Designing a nanobody against acyl carrier protein AcpXL

A serine at the start of a helix marks this site: in acyl carrier proteins, it normally holds the phosphopantetheine arm. Our target is AcpXL from Gammaproteobacteria, and our binder is a nanobody, numbered sequentially along its chain. All structures and binding effects here are computed, not measured, and may be mistaken.

Target sequence: MTTLERLQALLVKHNQVTHGDLVPAASLEALGLDSMDTIDLLFNIEDEFNITVPRDQAPLKTLQDVVDYIDRLVSEQHVQPAIEERGP

Starting nanobody: QVQLVESGGGLVQAGGSLRLSCAASGSISFIADMGWYRQAPGKQRELVAVILFLLEPKYADSVEGRSTISSDNAKNTVYLQLSSLKPEDTAVYYCNAKDVVERGSREAYDYWGQGTQVTVSS

Structure prediction before any mutation:
């Protein structure tokens, strides 16, 4: 599943949002999320993607902004040992 | 558990500016909202400006265009810059923080500062 598809599933499962409204350009504010909803979403994202989201995260405007941010954190935090570090 | 300390209030002439600060300390879990309310004598406490987690800041109509809320998240501090001050801005300004005490809970505690007086003279 894509990051967007996984995020959409989280939003449908944990928030009262209509799946058809979850287009990439959708505004988080326009979807009716309040700050408690965004905190819950953050925790669900951390669990789903096995990442840590910084507590000082700046506002994200659209669903695509969230997707892009998740992809960046996954890339940064899921570093595997370099191939050269494999033992003999 | 959470303590809020306001500063920056005082007496200012109409047309002037003030910057209010509010620092949160203590046993902070996760601050969802942090911002400012005000109460003039004989009136109900009203929102001025609030920073919302992951969302754009929200402003009361009465201060939109002449206020800016900002934060230093590393210090758990929010700032309210008020400009073009009017006598009707005279009030006690209260810092508020909504702290989520448990992961996955929608329960949050509202914390309030003691307030700082802003007086705008004509």
């Amino acid at each position: 599943m894509t990051t967007l598809e996984r995020l959409q599933a989280l939003l449908v499962k944990h928030n009262q949002v209509t799946h058809g409204d979850l287009v990439p350009a959708a505004s988080l504010e326009a979807l009716g999320l309040d700050s408690m909803d965004t905190i819950d979403l953050l925790f669900n994202i951390e669990d789903e993607f096995n990442i840590t989201v910084p507590r000082d995260q700046a506002p994200l405007k659209t669903l695509q902004d969230v997707v892009d941010y998740i992809d960046r954190l996954v890339s940064e935090q899921h570093v595997q040992p370099a191939i050269e570090e494999r033992g003999p | 558990q959470v303590q809020l300390v306001e500063s920056g209030g005082g007496l200012v002439q109409a047309g002037g500016s003030l910057r209010l600060s509010c620092a949160a300390s203590g046993s902070i879990s996760f601050i969802a909202d942090m911002g400012w309310y005000r109460q003039a004598p004989g009136k109900q406490r009203e929102l001025v400006a609030v920073i919302l987690f992951l969302l754009e800041p929200k402003y009361a109509d009465s201060v939109e265009g002449r206020s800016t809320i900002s934060s230093d998240n590393a210090k758990n501090t929010v700032y309210l810059q008020l400009s073009s001050l009017k006598p009707e801005d005279t009030a006690v300004y209260y810092c508020n923080a909504k702290d989520v005490v448990e992961r996955g809970s929608r329960e949050a505690y509202d914390y309030w500062g003691q307030g700082t007086q802003v007086t705008v003279s004509s």

The serine is target S35, and its helix runs on through greasy M36, I39, L42 and F43 and acidic D37, D40, E46 and D47. Each variant makes replacements in the running best, initially the starting nanobody, and is compared with it.

Is D33T, in CDR1, an upgrade for binding? Prediction: no, it's a downgrade. Binder D33 hydrogen-bonds to target S35, whereas threonine only rests against it, and contacts with target F43 and M36 slip elsewhere. Aspartate probably offers the serine hydroxyl a better-placed acceptor.

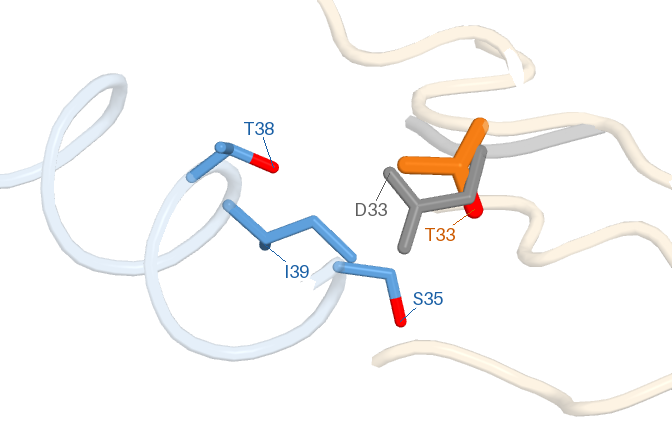
D33T near target S35, T38 and I39, with the old binder laid onto the new pose; close-ups show old side chains gray, new ones orange and target residues blue. These views use one predicted model apiece and draw its polar contacts as dashes; only those that persist from model to model count as bonds in the text.

What do I28V in CDR1 and L55A in CDR2 do to binding? Prediction: they impair it. Binder I28 has no steady target contact, while L55 nestles against target L28, D34 and T38. The variant cannot be placed reliably on the target. Shortening the leucine is the likelier cause, but the pair cannot settle that.

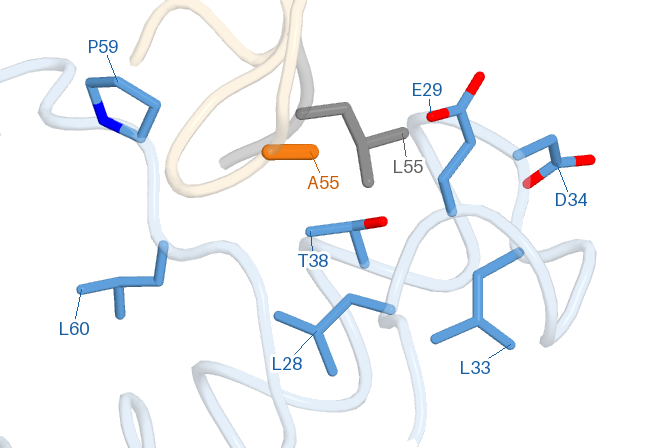
L55A with target L28, D34 and T38.

Does the L55S variant gain or lose affinity? Prediction: it loses affinity. Again no trustworthy pose emerges, now with position 55 changed alone. Serine, like alanine, is probably too short to cover target L28 and T38 as leucine does.

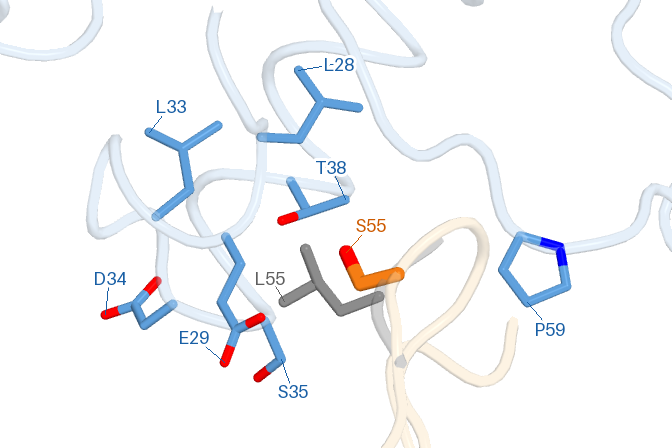
L55S with target L28, D34 and T38.

Does the E107L variant lose affinity? Prediction: no, affinity is about preserved. Glutamate and leucine alike only graze target M36, so this CDR3 position seems too peripheral for its charge to matter. The starting nanobody remains the running best.

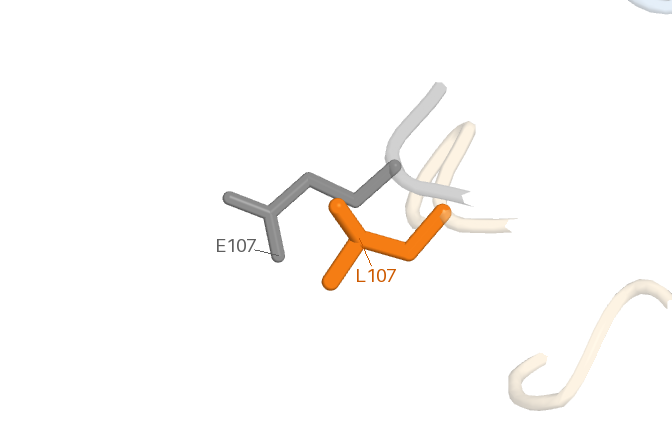
E107L, with no target residue close enough to draw.

Are F30I in CDR1 and R106Q in CDR3 an upgrade? Prediction: no, they're a sideways move. Isoleucine keeps the phenylalanine's contacts with target I39, F43 and R55 but misses L42. Glutamine gives up the arginine's salt bridges to target D34, D37 and D40. The contacts don't explain why these losses cost so little, and the pair is set aside.

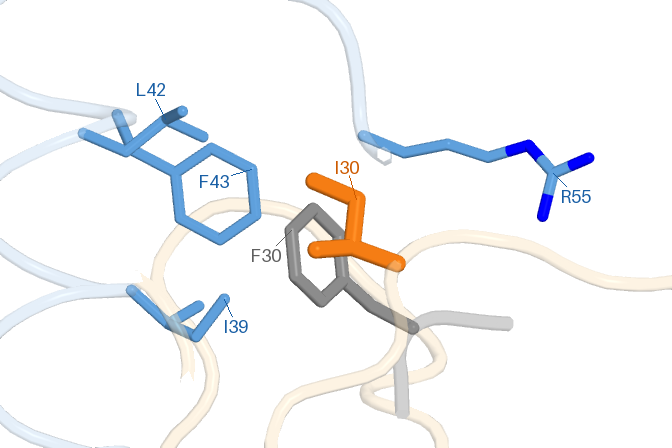
F30I with target I39, L42, F43 and R55.

What does F30W do to binding? Prediction: it enhances binding. Tryptophan meets the same target residues as phenylalanine, I39, L42, F43 and R55, and binder A32 now touches target S35. The broader ring may fit this mostly greasy patch better here, though its unchanged partners leave that uncertain. This variant becomes the running best.

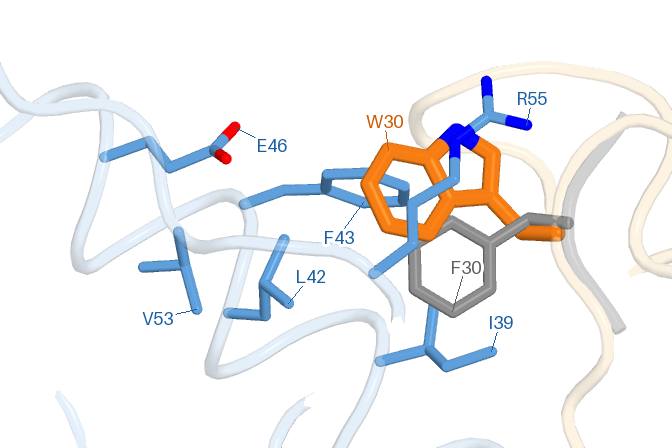
F30W with target I39, L42, F43 and R55.

Does the variant with F53E in CDR2 and V100S in CDR3 gain or lose affinity? Prediction: it loses affinity. Glutamate still touches target I39 and L42 and hydrogen-bonds to Q57, but the phenylalanine's packing and backbone bond with T38 disappear. Serine barely reaches target M36, where valine covers M36 and I39. Both put polar groups on greasy surface, so either could be responsible.

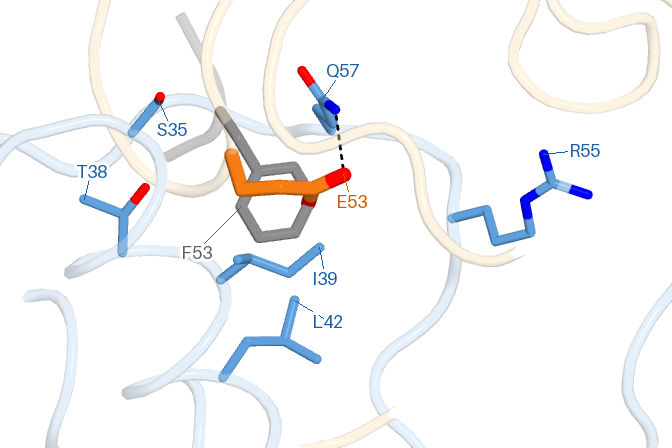
F53E with target T38, I39, L42 and Q57.

Does the variant with L54Q in CDR2 and R103F in CDR3 lose affinity? Prediction: yes, affinity is lost. Glutamine stays against target T38 and L60 and bonds to the backbone of A58 and L60, but leaves Q57. Phenylalanine lies against target F43 and N44, without the arginine's salt bridges to E46 and D47 or its bond to the F43 backbone. The missing charge is a plausible cause, though not an isolated one.

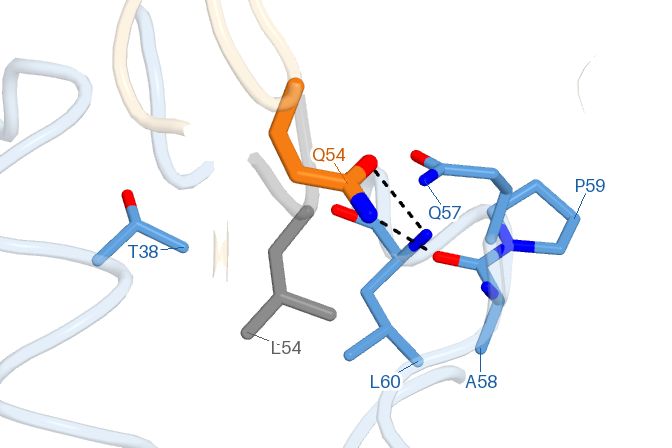
L54Q with target T38, A58 and L60.

Are E56P in CDR2 and R106Y an upgrade? Prediction: no, they're a downgrade. Binder E56 hardly meets the target; proline touches target E29, while the backbone bond between binder L54 and target L60 breaks. Tyrosine rests on target D40, giving up M36 and the salt bridges to D37 and D40. Since an earlier variant tolerates losing this arginine, a proline-stiffened loop may share the blame.

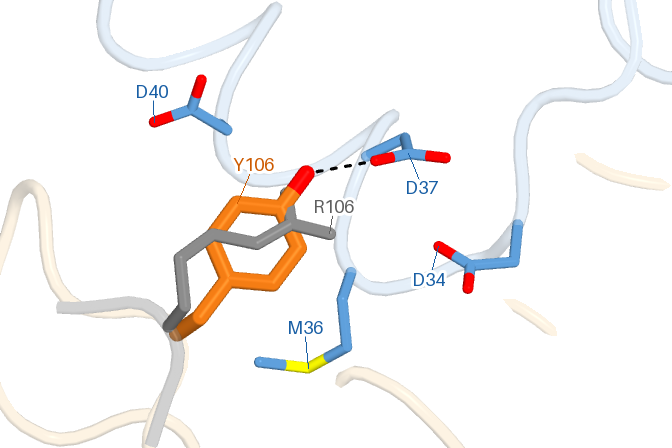
R106Y with target M36, D37 and D40.

What do F53Y and L55M, both in CDR2, do to binding? Prediction: they impair it severely. Tyrosine hydrogen-bonds to the backbone of target P54 and reaches R55, but abandons T38, as does binder L54. Methionine keeps target L28, E29 and T38 but loses D34. The replacements look conservative, yet together they seem to unseat the loop around T38.

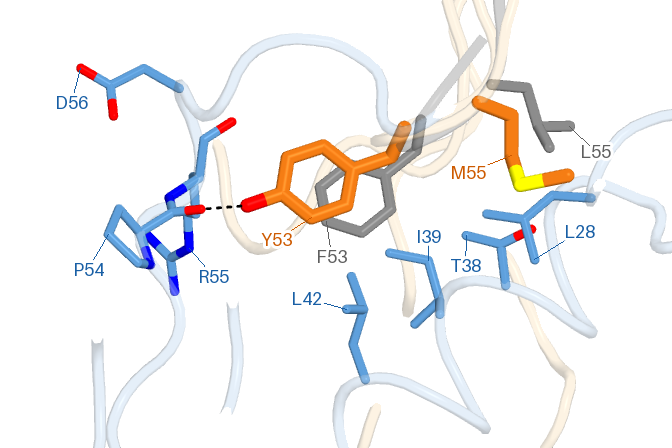
F53Y and L55M with target L28, T38, P54 and R55.

Does the variant with S29F in CDR1 and L52P in CDR2 gain or lose affinity? Prediction: it gains affinity. Phenylalanine keeps the serine's backbone bond to target R55 and adds packing against F43. Proline largely withdraws from target S35, and binder L54 gains target L42 while losing Q57 and its backbone bond to L60. Covering F43 may help, as may a reshaped CDR2. Both replacements enter the running best.

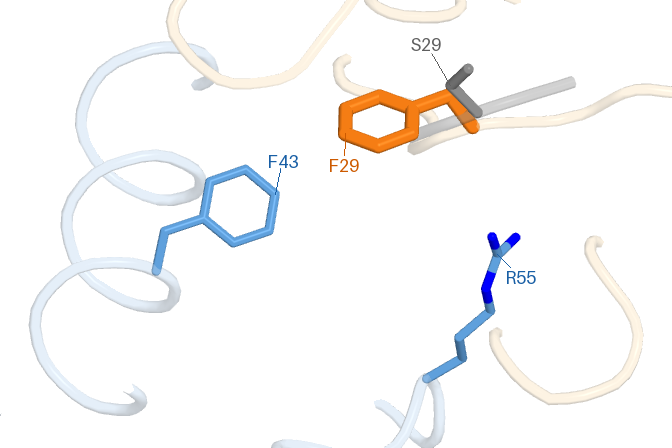
S29F with target F43 and R55.

Does the W30L variant lose affinity? Prediction: no, affinity is about preserved. In this background tryptophan touches target I39 and F43, and leucine reaches both, plus R55. With binder F29 also covering F43, a large ring may matter less now. The running best keeps W30.

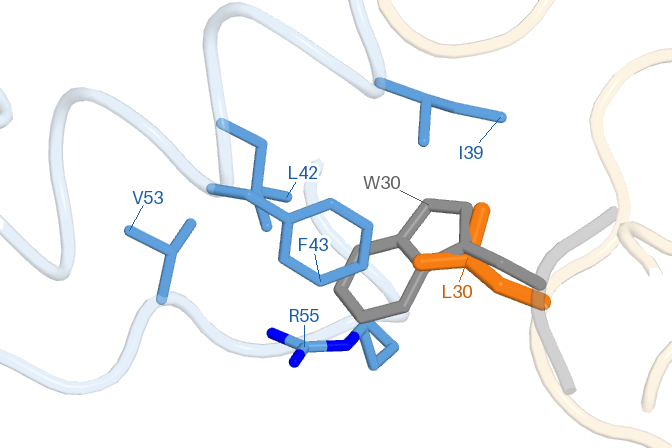
W30L with target I39, F43 and R55.

Are F53H in CDR2 and G104K in CDR3 an upgrade? Prediction: yes, they're an upgrade. Histidine keeps the phenylalanine's contacts with target T38, I39 and L42, touches S35, and adds side-chain hydrogen bonds to T38 and Q57. Where glycine only brushes target D40, lysine lies along F43, hydrogen-bonds to N44 and forms a salt bridge with D47. Each combines packing with polar bonds, so the credit cannot be divided. Both join the running best.

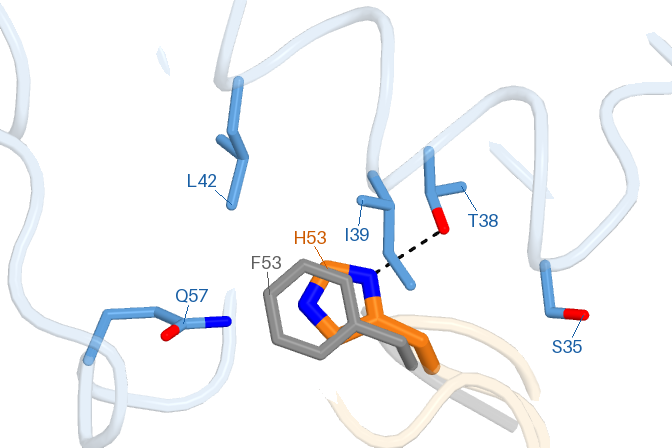
F53H with target S35, T38, I39, L42 and Q57.

What does R103H do to binding? Prediction: it impairs binding severely. Histidine still touches target F43 and hydrogen-bonds to D40, but the salt bridges to E46 and D47 and the bond to the F43 backbone vanish. Like phenylalanine earlier, it probably lacks the reach and steady positive charge these acids call for.

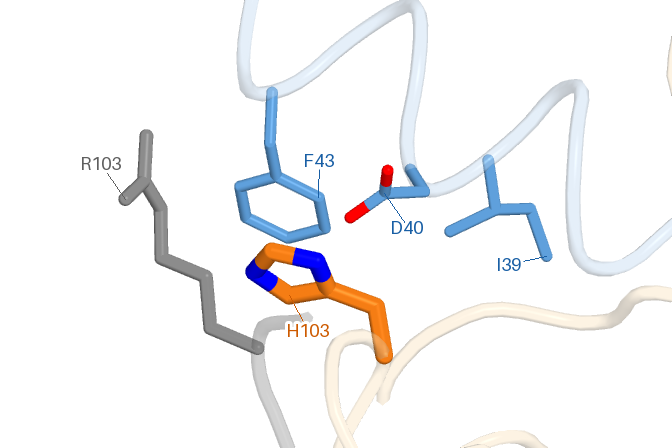
R103H with target D40 and F43, the old binder laid onto the new pose.

Does the variant with P52H and R106T gain or lose affinity? Prediction: it loses a great deal. Histidine presses on target S35, which proline scarcely touches, and neighboring binder H53 loses its S35 contact and side-chain bond to T38. Threonine forfeits the salt bridges to target D34, D37 and D40. Crowding in CDR2, lost charge or both could explain the drop.

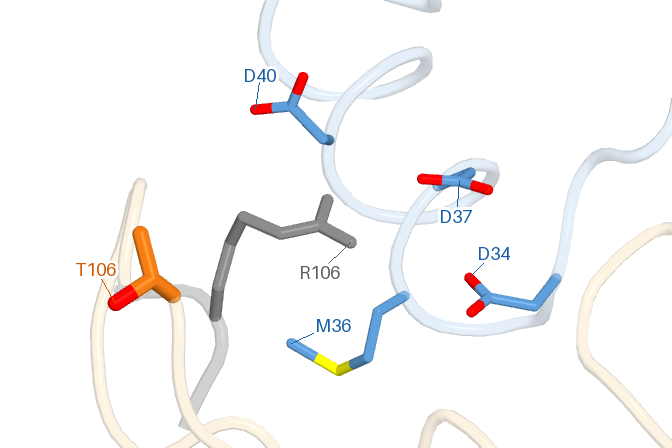
R106T with target D34, M36, D37 and D40.

Does the L55S variant lose affinity in the present background? Prediction: yes, heavily. Leucine sits against target L28, E29, D34 and T38, and serine again leaves no dependable pose. The gains elsewhere apparently cannot make up for this anchor.

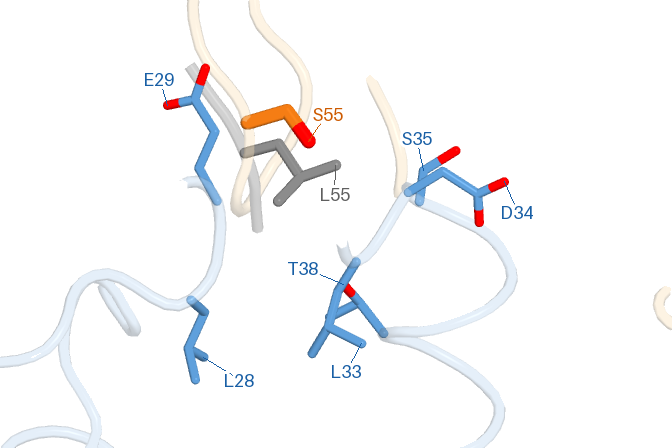
L55S with target L28, E29, D34 and T38.

The best design overall carries S29F, F30W, L52P, F53H and G104K. It is predicted to bind far better than the start, with a confidently modelled interface.

Final nanobody: QVQLVESGGGLVQAGGSLRLSCAASGSIFWIADMGWYRQAPGKQRELVAVIPHLLEPKYADSVEGRSTISSDNAKNTVYLQLSSLKPEDTAVYYCNAKDVVERKSREAYDYWGQGTQVTVSS

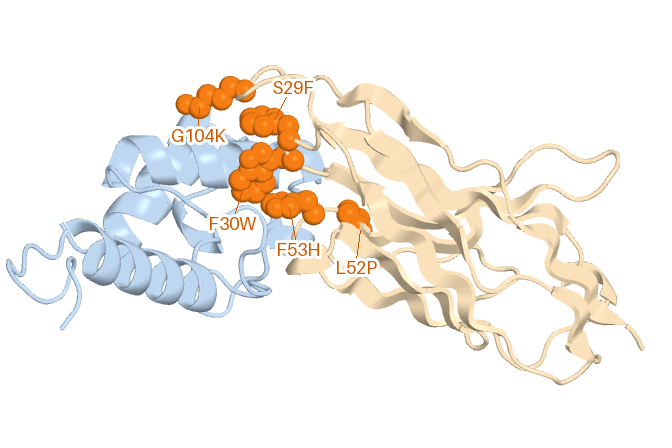
The final complex, with the target pale blue, the binder pale orange and side chains that differ from the start as orange spheres.

So what does this target want? Single replacements show that the predictions favor leucine at binder position 55 against target L28 and T38, arginine at 103 reaching target E46 and D47, and aspartate at 33 for target S35. They also favor a hydrophobic side chain at 30 over target I39 and F43, with some freedom of size.

On the weaker evidence of pairs, the predictions favor binder F29 with P52, and H53 with K104, which suit a greasy helix edged by polar and acidic groups. Binder L54, V100 and R106 are reasonable to keep, though none is tested alone, and position 107 appears tolerant. The models argue against small residues at 55, rings in place of the arginine at 103, and combinations that pull CDR2 away from target T38.